Biochemist: Which surface does the binder cover? The target is a HutD/Ves family protein from an unclassified Mameliella, possibly a single domain, and the binder is an 87-residue minibinder.

Target: MNHACRFIGPEDWTDMAWRNGGGTTSDICAEMRDGTLFWRLSTAIVDRDGPYSVFPGLTRISTVIEGRGTRIAKAGTDDWHEIAPLVPTSIDGTRPIEGRLVNGPVRYLNLFFDPVRLAGRVSVIRLNGSVRSENAPSAIFCVVGRCAIATSPRFSINAKTLAMDIPARTLLTGAATLLSVVLHPT

Starting binder: MKITEIKAEAEVLEDTKDELILKVIVKTDVDGVLFSSPGNRTVLKKDYPGLSQDELVELVLETSKKRFRERVLRVLLINPNWKDQGP

Here is the predicted structure of the unmutated complex.
């Protein structure tokens, strides 16, 4: 039986090319519970301005992990807000949103979760040396660089690799930019 | 909704006495949306004694098609907006 963390790299993604040619969504992993989506991680390359997908009943936290950022607005309004690189941003996934590229294509890491059943957060770790992971089980996504994870056995991840089910307060060592994802019951 | 035939291709990246490393690309179309999953697969030759490179490649391709079909079906289930054209 598996007692170690799971690793998901780009070779395990399921890619969906948008018909409009404006980008690609890659499904990383997700959990269904009681017949409905509990949480989902995806990454998306956005090559052009355009509408964002609507996910009724889900909270969305999006982070620009490659590129120079985006601006978003509720559809039909001029109320634009910047999403800067490496700034996790909560977006109401139930509303139509328009997006614009600040300068060139971007890649998002997207967390979706059911806010009735879960609370979630995404944090950025600028690793240079050693730190402990969250005081709760977490997932760690490597944006750039390399991170050793002090589990038994010890593992390393590099860019675009997700390590799941990291025990609380696990030692992380290396030089990397990481996203830390924590989900817990409400 | 129907999954069109899954196409799989492999490129040999390394072939040593201990390992075969393949770059594998699987693709299918569902109602006009192209799904794909490119990735590397490492085969430990000790796990398959007596199989040639061609036999190992065929095994990897068949296994990759089967796993990819299951992943696509799961995505269709968990992402009801899979036809959406945005992030």
């Amino acid at each position: 039986m598996n007692h170690a963390c799971r690793f998901i790299g780009p070779e395990d993604w399921t890619d969906m090319a948008w018909r409009n040619g404006g980008g690609t969504t890659s499904d990383i992993c997700a959990e269904m519970r009681d017949g409905t989506l509990f949480w989902r991680l995806s990454t998306a390359i956005v090559d052009r301005d355009g509408p964002y997908s609507v996910f009724p009943g889900l909270t969305r936290i999006s982070t620009v992990i490659e590129g120079r950022g985006t601006r978003i607005a509720k559809a039909g309004t001029d109320d634009w807000h910047e999403i800067a690189p490496l700034v996790p941003t909560s977006i109401d996934g139930t509303r139509p949103i328009e997006g614009r590229l600040v300068n060139g294509p971007v890649r998002y890491l997207n967390l979706f979760f059911d806010p009735v059943r879960l609370a979630g957060r995404v944090s950025v770790i600028r690793l240079n040396g050693s730190v402990r992971s969250e005081n709760a089980p977490s997932a760690i996504f490597c944006v750039v660089g390399r991170c050793a994870i002090a589990t038994s056995p010890r593992f390393s991840i590099n860019a675009k690799t997700l390590a799941m089910d990291i025990p609380a307060r696990t030692l992380l060592t290396g030089a990397a930019t990481l996203l830390s994802v924590v989900l817990h019951p409400t | 909704m129907k999954i069109t035939e899954i196409k799989a291709e492999a490129e040999v990246l390394e072939d040593t006495k201990d390992e075969l490393i393949l770059k594998v690309i699987v693709k299918t179309d569902v109602d006009g949306v192209l799904f794909s999953s490119p990735g590397n697969r490492t085969v430990l030759k000790k796990d398959y004694p007596g199989l040639s490179q061609d036999e190992l490649v065929e095994l990897v391709l068949e296994t990759s098609k089967k796993r990819f079909r299951e992943r696509v079906l799961r995505v269709l289930l968990i992402n009801p907006n899979w036809k959406d054209q945005g992030p």

Structural biologist: Its third strand pairs with the target's strand around D15 and A17, its helix lies across target T14, D27 and M32, and its tail reaches target W18, Y52 and S53. Every structure and outcome here is a prediction, with no measured affinity behind it.

Biochemist: The first step edits the binder with G32F, V33I, F35L and Q85N. What happens?

Structural biologist: It scores far below the start, with no reliable pose. Strand residue F35 had rested against target T14 and M16, while Q85 in the tail hydrogen-bonded to the backbone of target R19 and N20. Smaller side chains may fall short, or added bulk at 32 and 33 may crowd the strand.

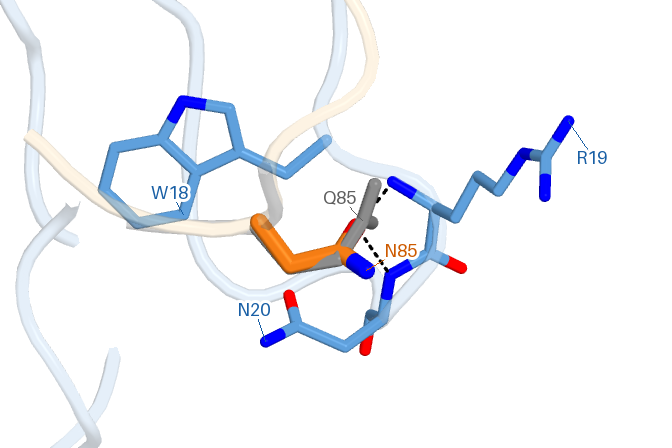
Q85N beside target W18, R19 and N20, with the old side chain gray, the new orange and the target blue. Here and below, any dashes link polar atoms that lie close in one sampled model; the description keeps to bonds found in a majority of the models.

Biochemist: What about F68Y, in the helix?

Structural biologist: That ranks lower, so the start remains the running best. Either ring only grazes target T14, so the contacts don't explain the cost of the hydroxyl.

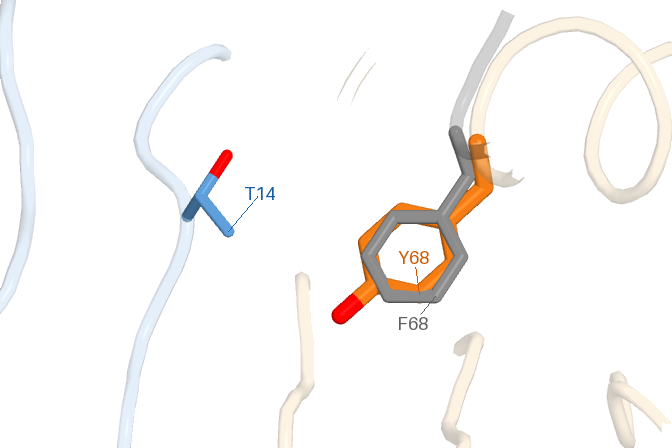
F68Y with target T14.

Biochemist: And G86Y with P87A, at the tail's tip?

Structural biologist: The pair is predicted to bind more tightly and becomes the running best. Glycine offered just a backbone hydrogen bond to target S53; tyrosine keeps it and lies against target W18, N20 and Y52. Alanine gives up proline's contacts with target V46 and Y108, but its backbone adds a bond to target N110. Covering the aromatic patch plausibly helps, though the edits aren't separated.

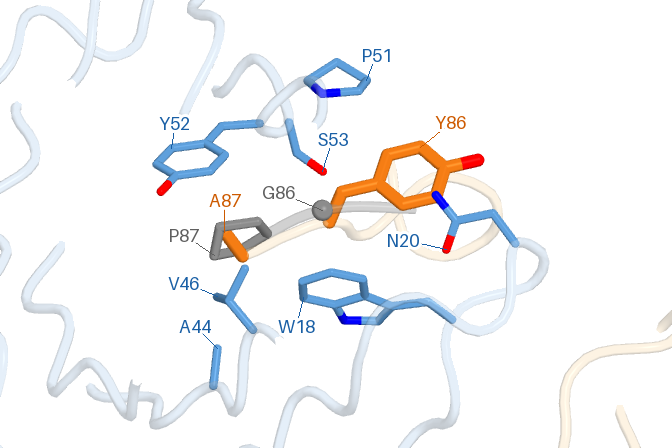
G86Y and P87A among target W18, N20, Y52 and S53.

Biochemist: How do F35E, S37T, F68P and Q85M fare?

Structural biologist: They rank far lower, and the placement becomes uncertain. Glutamate puts a charge where F35 met target M16, and proline could disrupt the helix. The hydrogen bond from S37 to target W13's backbone and the fit of Q85 against target M16, T25 and F55 are also at stake.

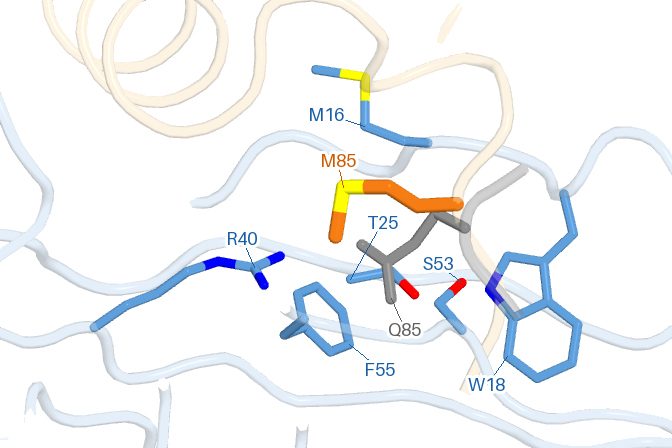
Q85M near target M16, W18, T25 and F55.

Biochemist: Then R71H and I78E, both helical?

Structural biologist: These are computed to be highly unfavorable, leaving no dependable pose. R71 had leaned on target D12 and hydrogen-bonded to target T14, a reach histidine may lack. I78 had touched target M32 and L37, greasy neighbors that should suit a carboxylate poorly.

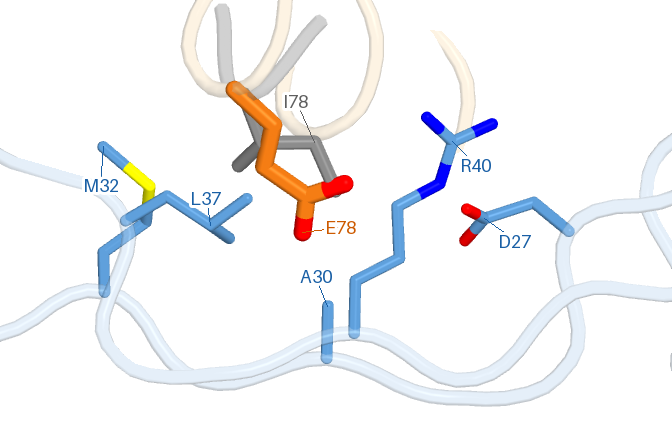
I78E near target D27, M32 and L37.

Biochemist: What comes of S36Y and V75H?

Structural biologist: That variant is predicted to bind more weakly. Tyrosine preserves the strand pairing with target D15 and adds contact there. Histidine hydrogen-bonds to target D27 but loses valine's contact with target T14, and Y86 loses a backbone bond to target S53. Those losses may outweigh the gains.

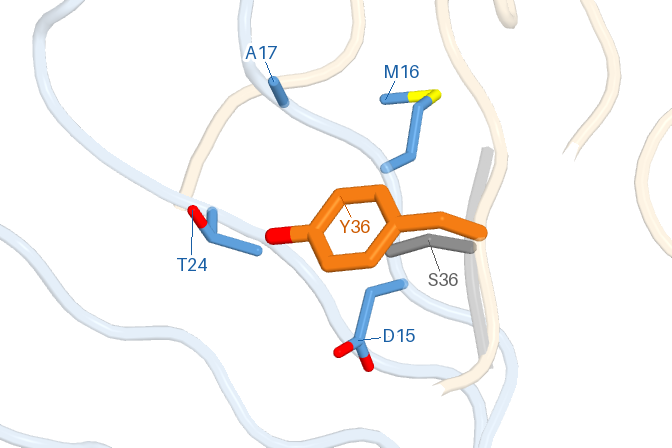
S36Y beside target D15, M16 and A17.

Biochemist: Suppose we combine R71V, D84V, Q85E and A87L?

Structural biologist: The result falls far below the running best, without a trustworthy pose. Valines can reproduce neither R71's hydrogen bond to target T14 nor D84's salt bridge with target R19. The tail also takes on a charge at 85 and bulk beside target W18 and Y52, so the cause stays open.

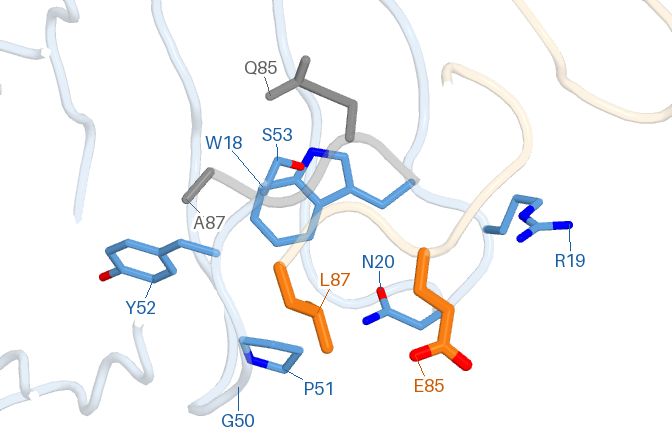
A87L and Q85E, laid onto the earlier design's pose, near target W18, R19, Y52 and S53.

Biochemist: And P38N alone, in the third strand?

Structural biologist: It ranks higher and is carried forward. Both residues merely skim target P10 and E11. Farther off, the tail trades backbone hydrogen bonds, gaining some with target T25 and S53 and losing others. Removing proline may relax the strand, but the local contacts offer no explanation.

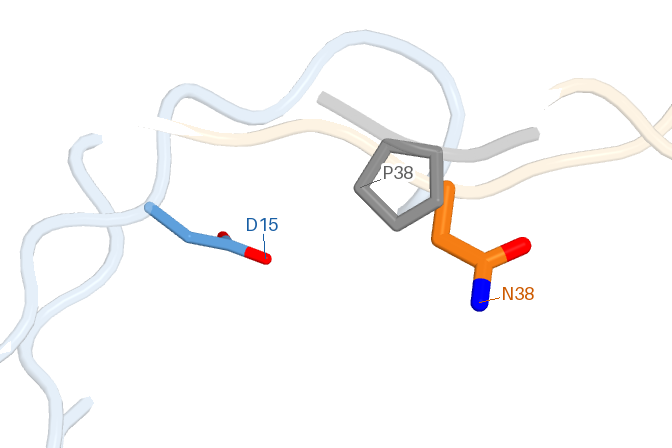
P38N with target D15.

Biochemist: What do I6V, L34P, E58K and N79L do?

Structural biologist: Together they score above the running best and replace it. P34 retains the backbone bond to target A17, presumably through its carbonyl, and now nestles against that residue. L79, just past the helix, settles against target R40, which asparagine only brushed; leucine could suit arginine's hydrocarbon stem. Positions 6 and 58 make no lasting target contact, and no edit can be credited individually.

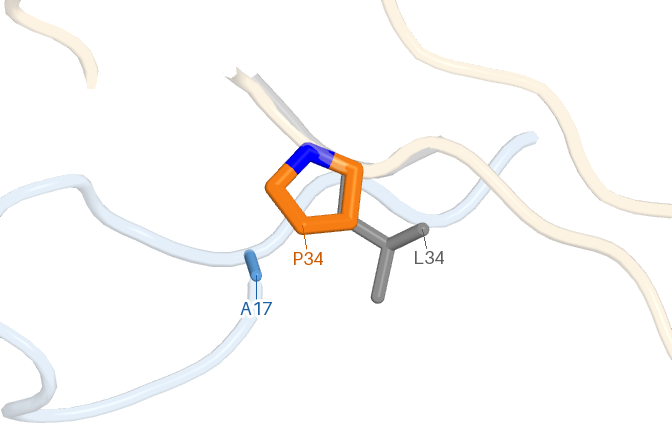
L34P beside target A17.

Biochemist: Next, N40D with K66E?

Structural biologist: The ranking is essentially unchanged, so neither is kept. Strand position 40 hardly reaches target E11 in either form, and helix position 66 stays clear of the target, which may be why the added negative charge matters little.

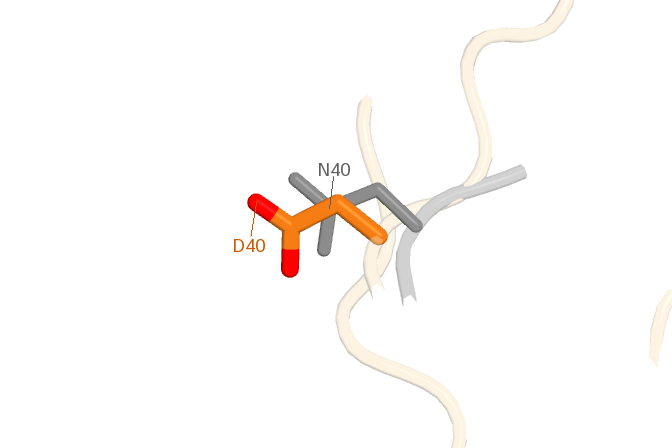
N40D, with no target residue close enough to draw.

Biochemist: Does K46R, in a loop, matter?

Structural biologist: It scores about level and is left behind. The positive charge is conserved, and neither side chain holds on to the target.

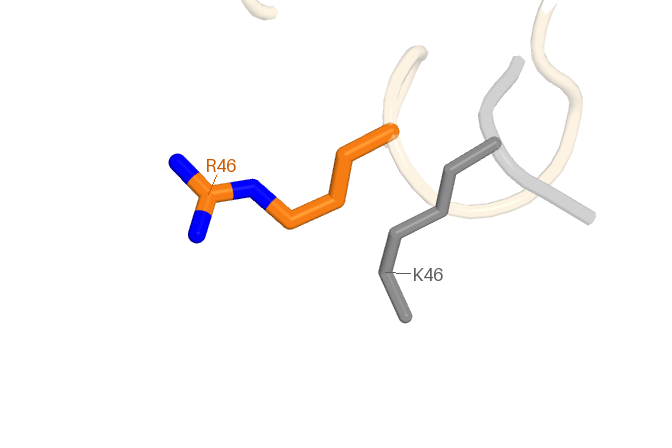
K46R, with no target residue in drawing range.

Biochemist: How about F35M, R41L, Y86F and A87I?

Structural biologist: This set is predicted to bind much more weakly. Leucine forfeits strand residue R41's salt bridge with target D12 and its bond to target E11's backbone. F86 loses contact with target P51 and Y52, while M35 still meets target M16. Isoleucine reaches further, adding target A44 and V46, but may displace its neighbor. The lost polar anchor is another plausible cause.

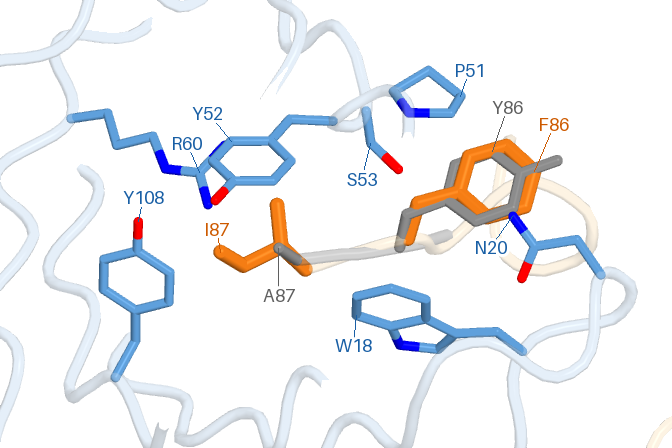
A87I and Y86F among target W18, Y52, R60 and Y108.

Biochemist: And K83P with A87P, in the tail?

Structural biologist: They rank lower. P83 gains contact with target R19 and P87 regains target V46, but Y86 loses its backbone bond to target T25. The prolines may stiffen the tail into a poorer shape.

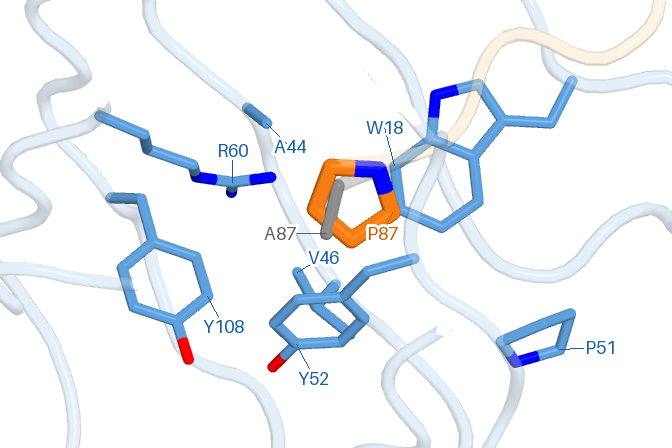
A87P near target W18, V46, Y52 and Y108.

Biochemist: What does K7E do in the first strand?

Structural biologist: It makes no appreciable difference to the ranking and isn't kept. Some tail contacts shift, but the charge reversal itself lies off the interface.

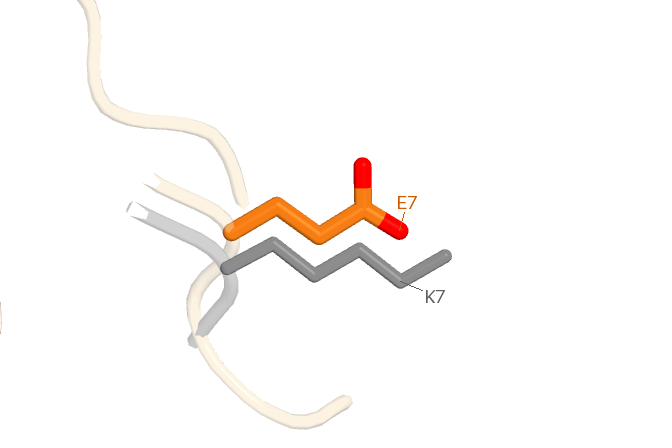
K7E, with no target residue near enough to show.

Biochemist: What about N40D by itself?

Structural biologist: It roughly ties the running best, which stands. Aspartate, like asparagine, only skirts target E11, apparently too loosely for repulsion to count.

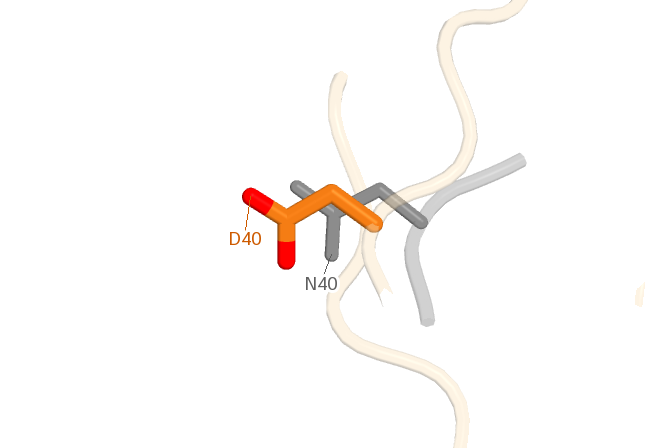
N40D, without any target residue close enough to appear.

Biochemist: How do F68V and D84T turn out?

Structural biologist: They score far below the running best. Valine loses the faint touch on target T14, and R71 loses its bond to target W13's backbone. Threonine gains a backbone bond to target S53 but removes a negative charge near target R19, which binder K83 now approaches, like charge to like. Since every variant altering F68 ranks lower, its ring may support the binder's fold, though only F68Y tests that position alone.

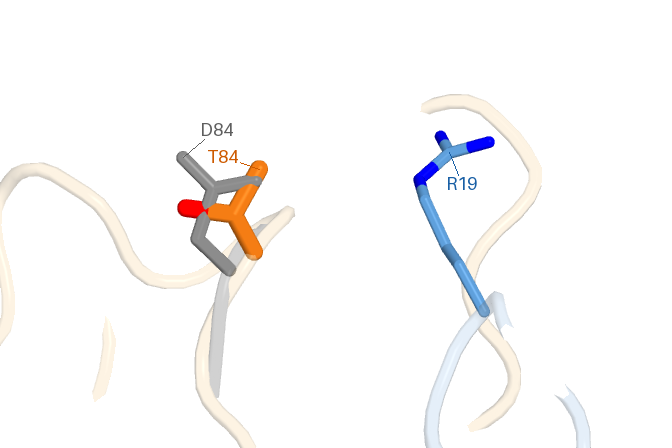
D84T with target R19.

Biochemist: And M1V?

Structural biologist: It ranks about the same and isn't adopted. Neither residue at the binder's N-terminus makes sustained target contact.

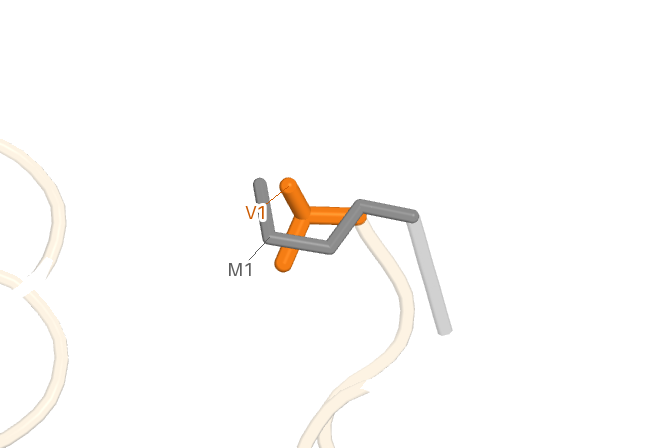
M1V, with no target residue nearby to draw.

Biochemist: Which design is best overall?

Structural biologist: The one carrying I6V, L34P, P38N, E58K, N79L, G86Y and P87A. It ranks far above the start, with a confidently predicted interface.

Final binder: MKITEVKAEAEVLEDTKDELILKVIVKTDVDGVPFSSNGNRTVLKKDYPGLSQDELVKLVLETSKKRFRERVLRVLLILPNWKDQYA

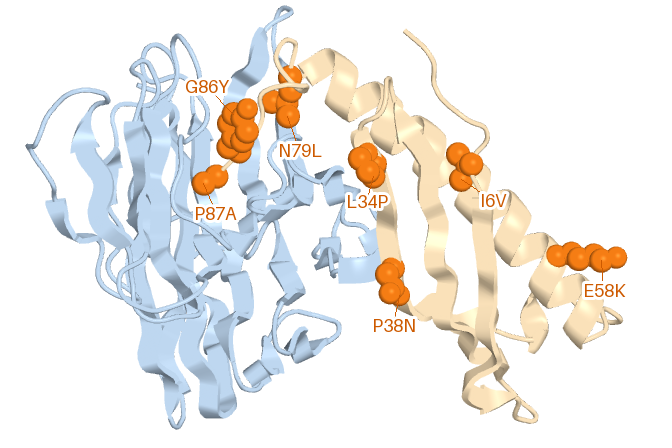
The final complex, target pale blue and binder pale orange, with side chains that differ from the start as orange spheres.

Biochemist: So what does this target want from a binder?

Structural biologist: The predictions favor a strand pairing through binder positions 34 and 36 with target A17 and D15, and arginines at 41 and 71 beside target D12. They favor nonpolar side chains at 35, 75, 78 and 79, against target M16, T14, M32 and R40 respectively. In the tail, they favor Q85, tyrosine at 86 over target W18 and Y52, and a small residue at 87. Elsewhere, asparagine is preferred to proline at 38, and F68 is best retained.

They disfavor carboxylates facing the target's methionines, losing those arginines, and extra bulk or prolines in the tail at 87. Most of that evidence comes from combined edits, so it is firmer for the groups than for any single position.